The binder covers a surface of loops, strands and a short stretch of helix on a type II toxin-antitoxin system RelE/ParE family toxin from Bacteroidota. Lysine and arginine mark the N-terminal part of this site, and aspartates mark the C-terminal part. The binder is a nanobody of 115 residues, numbered sequentially along its chain. All structures and binding effects here are computed, not measured.

Target sequence: MIVSFGHKGLKSFFEKGDSKRLNSSHVEKIRNILARLSSAKDLRDMNYPGSNLHPLKKPPFRGFYSVNVSGNYRIVFRFENGDAYDVDYLDTH

Starting nanobody: QVQLVESGGALVQPGGSLRLSCAASGFTVDEYSMRWYRQAPGKEREWVAGMFADNGGTSYEDSVKGRFTISRDDARNTVYLQMNSLKPEDTAVYYCNVNTLRNYWGQGTQVTVSS

Structure prediction before any mutation:
Amino acid sequence: MIVSFGHKGLKSFFEKGDSKRLNSSHVEKIRNILARLSSAKDLRDMNYPGSNLHPLKKPPFRGFYSVNVSGNYRIVFRFENGDAYDVDYLDTH
Amino acid sequence: QVQLVESGGALVQPGGSLRLSCAASGFTVDEYSMRWYRQAPGKEREWVAGMFADNGGTSYEDSVKGRFTISRDDARNTVYLQMNSLKPEDTAVYYCNVNTLRNYWGQGTQVTVSS
Repeated sequence: MIVSFGHKGLKSFFEKGDSKRLNSSHVEKIRNILARLSSAKDLRDMNYPGSNLHPLKKPPFRGFYSVNVSGNYRIVFRFENGDAYDVDYLDTH
Repeated sequence: QVQLVESGGALVQPGGSLRLSCAASGFTVDEYSMRWYRQAPGKEREWVAGMFADNGGTSYEDSVKGRFTISRDDARNTVYLQMNSLKPEDTAVYYCNVNTLRNYWGQGTQVTVSS
């Protein structure tokens, strides 16, 4: 279950379907990522082809995991006991 | 169009205090996680402090914890960094950062801690 967000555009999209604060070319990919993350029982459920799931080691994201959206964009999150926290949408460039 | 404008950087003596401001436009400061970074000469930019959008929770780099406080004023659409007990190693250009549709940075404000 997704418990909290670091990005209001991502929160509005997940809760209300409002995509106006997301890159339009990413919307379908983000929808699929959030659906997967919301139903994930185990972190391994996020290790699907193309995700490039990996832990982040540097602050402010120490203890977070990253999956690819497209190009330099990532969805990052903390994950504990089937729940995702502080889910964020980052341009890494 | 997102814009971040830092201000408040100055020359201060060790042990002094300073408050930095980051005026934001193009979004409201409660919509996205807001962060302060700094870059000393010859070093990589490093994260200093952050505030989460959802609940306003705060986090700090270990070397500034207990000395620096991030806060925001939603009415002024501004984020602050209160810096107390300043040390020479705090000397850097301080940047405000937000990731909205893109990763945005302000132009920076210079803080110099020297006797």

Each design is compared with the baseline, the best design so far.

## T100->N

The binder's T100, in CDR3, hydrogen-bonds through its backbone to target H7. What is the predicted effect of T100->N on binding?

Negative, so the baseline stays. The design cannot be placed reliably on the target, which leaves the cause unclear.

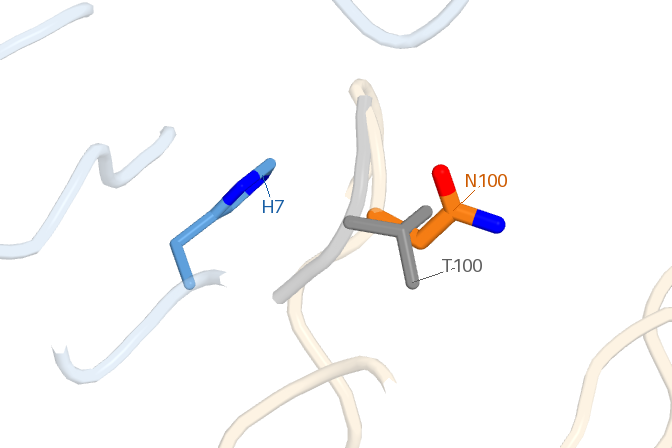
T100->N beside target H7, with the old side chain gray, the new one orange and target residues blue. The close-ups each come from a single predicted structure, whose polar contacts are dashed; the description keeps to bonds found in a majority of the models.

## L101->R

L101 in CDR3 rests against target R21 and L22, and its backbone bonds to Y73. Would L101->R disrupt binding?

No, it enhances predicted binding and becomes the baseline. Arginine keeps the Y73 bond and adds a hydrogen bond to the backbone of target K20. Its long reach and polar tip probably explain the gain.

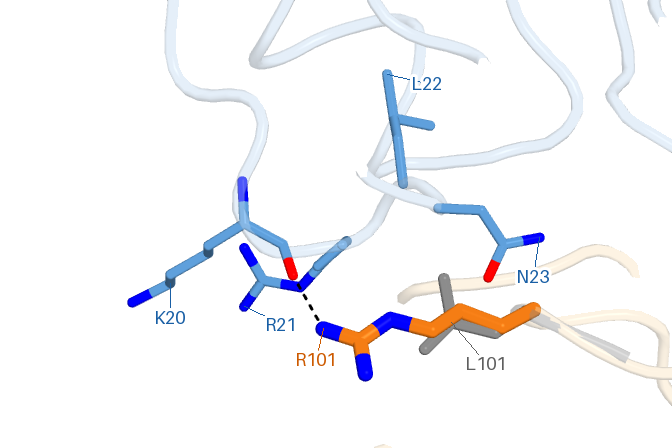
L101->R with target K20, R21, L22 and N23.

## A53->K

A53 in CDR2 sits against target G6. Would the A53->K design outcompete the baseline?

Plausibly not; they are predicted to be evenly matched, and alanine stays. Lysine extends the contact to target H7 and K8, but its positive charge comes near K11. Repulsion may cancel the benefit of the extra packing.

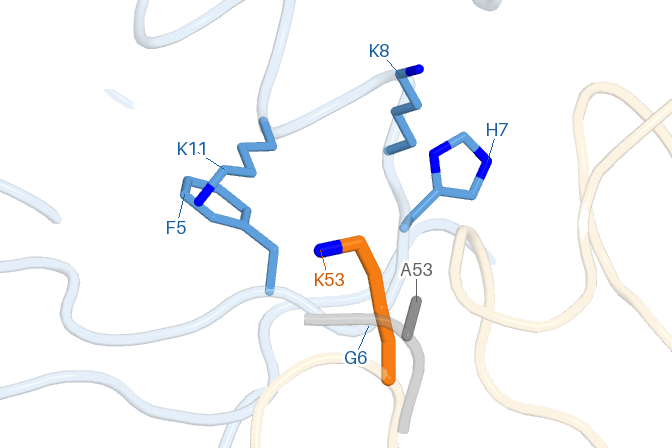
A53->K with target G6, H7, K8 and K11.

## S33->N

S33 in CDR1 bonds to the backbone of target G6 through both its backbone and its side chain. Is it true that S33->N leaves binding unaffected?

No, predicted binding rises, and the replacement is kept. Asparagine retains the backbone pairing, lies against G6 and hydrogen-bonds to target D88, probably thanks to its greater length. Binder N103 also gains a bond to the backbone of target H93.

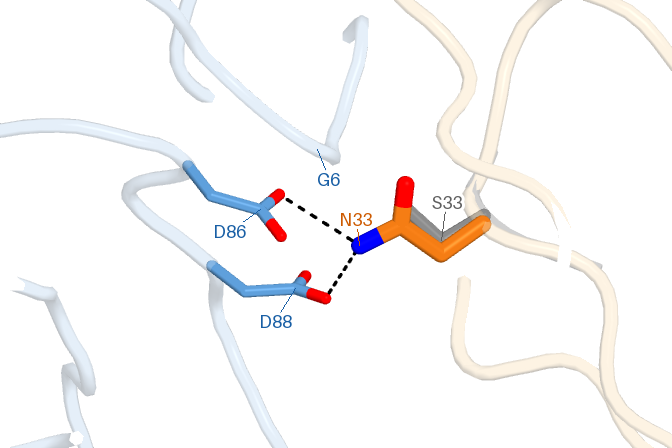
S33->N with target G6, D86 and D88.

## R102->K

R102 in CDR3 only grazes target Y73 and D91. What is the net effect of R102->K on binding?

None is predicted, so arginine stays. Lysine settles against D91, and either positive side chain seems to suit this acidic neighbor.

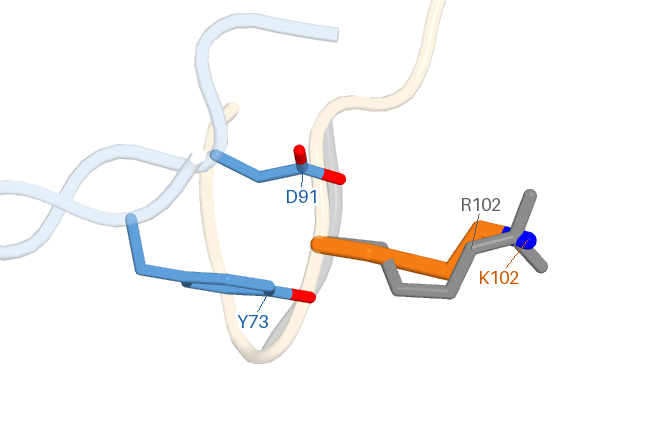
R102->K with target Y73 and D91.

## D54->I

D54 in CDR2 contacts target S4 and F5, bonds to the F5 backbone and forms a salt bridge with K11. Does D54->I strengthen, weaken or preserve binding?

It weakens binding greatly, by this prediction, and is dropped. Isoleucine merely brushes S4 and F5, and a backbone bond that binder R101 makes to target N23 in the baseline disappears. A branched hydrocarbon probably fits poorly in this polar spot.

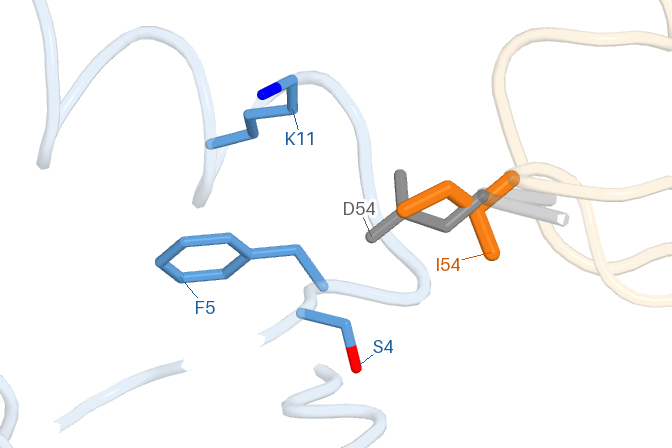
D54->I with target S4, F5 and K11.

## N33->L

The binder's N33 pairs with the backbone of target G6 and bonds to D88. What is the effect of N33->L on binding?

Strongly negative in the prediction, so asparagine stays. No dependable bound structure emerges. Leucine is similar in size but its side chain cannot hydrogen-bond as serine and asparagine do, which suggests that polarity matters here.

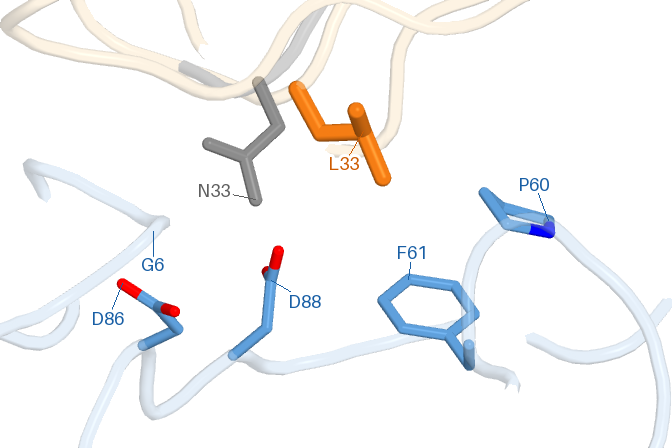
N33->L with target G6, F61, D86 and D88.

## R102->D

The binder's R102 lies at the fringe of target Y73 and D91. Would R102->D disrupt binding?

Yes, predicted binding is severely disrupted, and the baseline stands. Aspartate gains a hydrogen bond to Y73, but binder R101 loses its packing against target R21 and its backbone bonds to N23 and Y73. Repulsion from D91 may displace the loop.

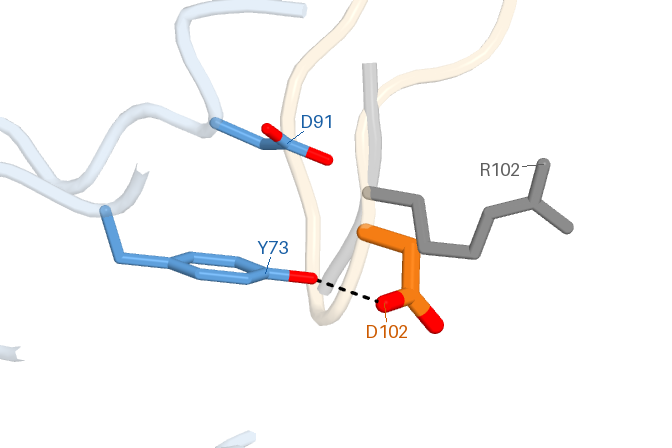
R102->D with target Y73 and D91.

## D54->N

The binder's D54 touches target S4, bonds to the F5 backbone and pairs its charge with K11. Would the D54->N design outcompete the baseline?

Plausibly not; the two are computed to be about level, and aspartate stays. Asparagine makes only faint contact with S4 and F5, and binder N103 loses its bond to target H93. The salt bridge thus looks dispensable. The contacts here do not explain why isoleucine fares so much worse, though asparagine's polarity and aspartate-like shape may matter.

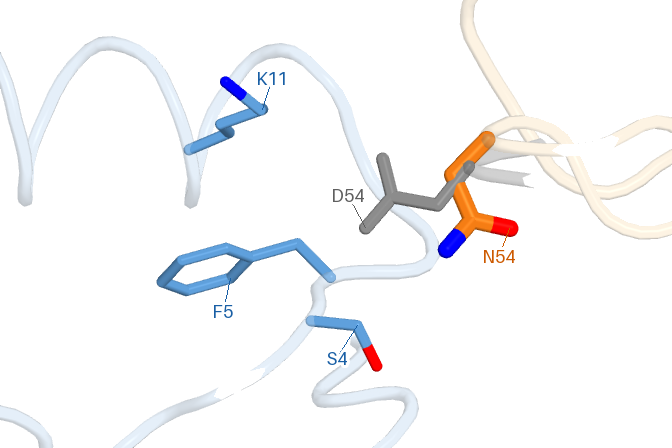
D54->N with target S4, F5 and K11.

## E31->I

E31 in CDR1 lies against target K8, pairs with its backbone and forms salt bridges with K8 and R21. Would E31->I leave binding unaffected?

No, predicted binding drops sharply, and glutamate stays. The design's position on the target is uncertain, but removing a negative charge from between basic residues is a likely cause.

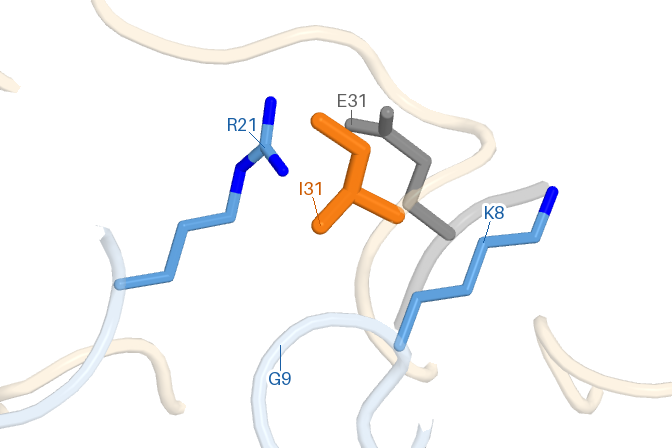
E31->I with target K8, G9 and R21.

## N99->I

N99 in CDR3 leans on target L90 and hydrogen-bonds to the backbone of D91. What is the net effect of N99->I?

A large loss in predicted binding, so the baseline is unchanged. No trustworthy arrangement of the complex is found. Isoleucine's side chain cannot bond to the target backbone, and any hydrophobic contact with L90 presumably fails to compensate.

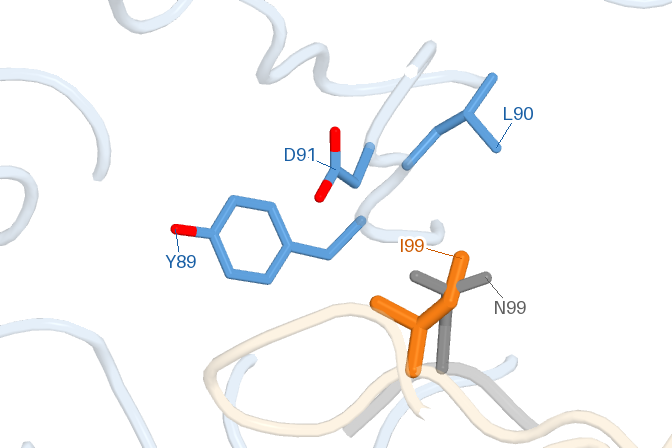
N99->I with target Y89, L90 and D91.

## R102->E

The binder's R102 has only glancing contact with target Y73 and D91. Is R102->E expected to strengthen, weaken or preserve binding?

It is expected to weaken binding greatly, and is not kept. Glutamate just skims Y73, while backbone bonds vanish from binder R101 to target N23 and from binder N103 to target D91. As with aspartate, a negative charge near D91 seems to unsettle the neighboring residues.

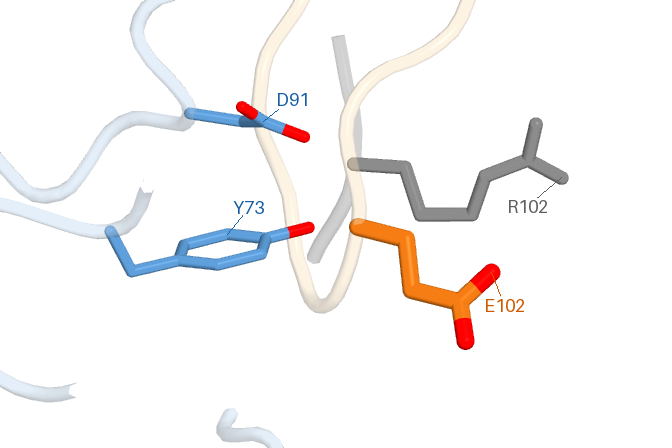
R102->E with target Y73 and D91.

## Y32->L

Y32 in CDR1 presses against target H7. What effect does Y32->L have on binding?

A strongly negative one is predicted, and tyrosine stays. The new contacts cannot be modelled with confidence. Leucine may be unable to replace the broad, flat ring against the histidine.

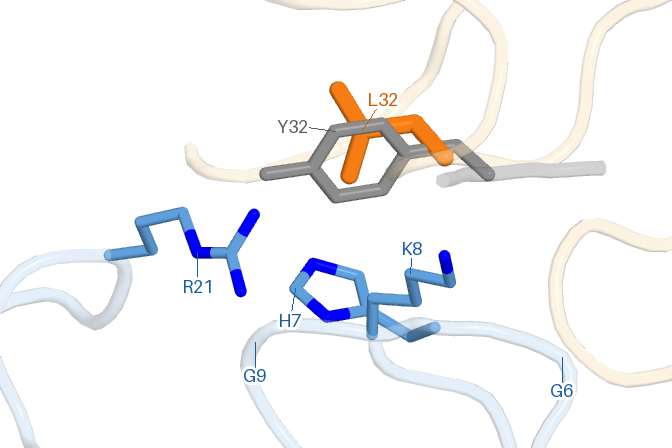
Y32->L with target G6, H7, K8 and R21.

## R102->N

The binder's R102 scarcely reaches target Y73 and D91. Would R102->N disrupt binding?

Yes, predicted binding falls, though less than with the acidic replacements, and arginine stays. Asparagine hydrogen-bonds to Y73, apparently too little to offset the lost charge. Positive ranks above neutral here, and neutral above negative, which points to an electrostatic effect of D91.

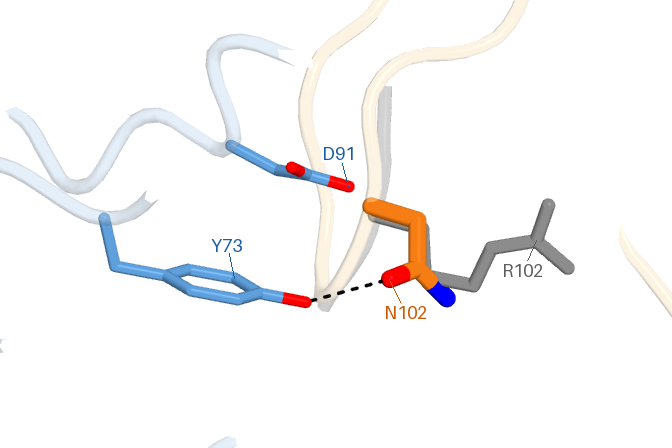
R102->N with target Y73 and D91.

## A53->R

The binder's A53 rests its methyl group near target G6. Would the A53->R design outcompete the baseline?

Yes, it is predicted to, and it becomes the baseline. Like lysine, arginine lies along target G6, H7 and K8, but it also hydrogen-bonds to the F5 backbone, which may make the difference. The gain comes even though binder D54 loses its salt bridge with target K11 and now sits near the like charge of target D86.

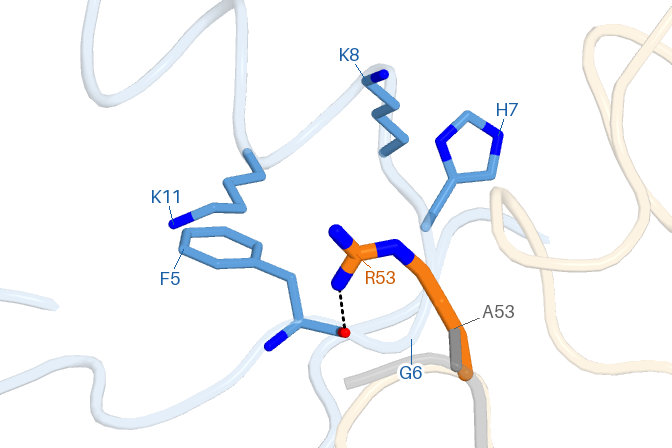
A53->R with target F5, G6, H7, K8 and K11.

## R101->E

The binder's R101 now bonds to the backbone of target K20, lies against R21 and L22, and uses its own backbone to bond to N23 and Y73. Is it true that R101->E leaves binding unaffected?

No, predicted binding drops, and arginine stays. Glutamate keeps only the L22 contact and the Y73 bond. The likely reason is that it is shorter and cannot donate a side-chain hydrogen bond to the K20 backbone.

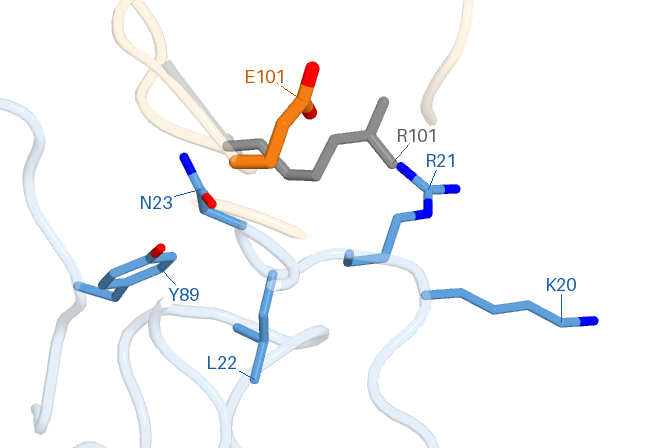
R101->E with target K20, R21, L22 and N23.

## What the target wants

The best design carries S33->N, A53->R and L101->R. It is predicted to bind far better than the starting nanobody, and its interface is modelled with confidence.

Final nanobody: QVQLVESGGALVQPGGSLRLSCAASGFTVDEYNMRWYRQAPGKEREWVAGMFRDNGGTSYEDSVKGRFTISRDDARNTVYLQMNSLKPEDTAVYYCNVNTRRNYWGQGTQVTVSS

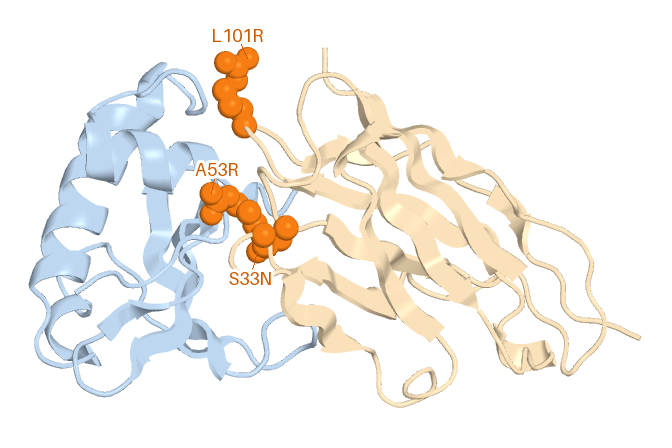
The final complex, with the target pale blue, the binder pale orange and the side chains that differ from the start as orange spheres.

The predictions favor a binder that hydrogen-bonds to the target's exposed backbone. Arginines at binder positions 53 and 101 reach the backbone of target F5 and K20 while packing along the adjoining residues. Asparagine is favored at 33, facing target D88, and at 99, facing the backbone of target D91.

They also favor glutamate at binder position 31 for target K8 and R21, tyrosine at 32 against target H7, and threonine over asparagine at 100. Position 54 accepts aspartate or asparagine, and 102 prefers arginine or lysine despite arginine's slight contact. Binder R35, W47 and F52 complete the modelled interface but are untested.

The predictions argue against aliphatic replacements at 31, 32, 33, 54 and 99, where each one tried is very costly. They also argue against negative charge at 101 and, above all, at 102, where even a new hydrogen bond does not make up for it.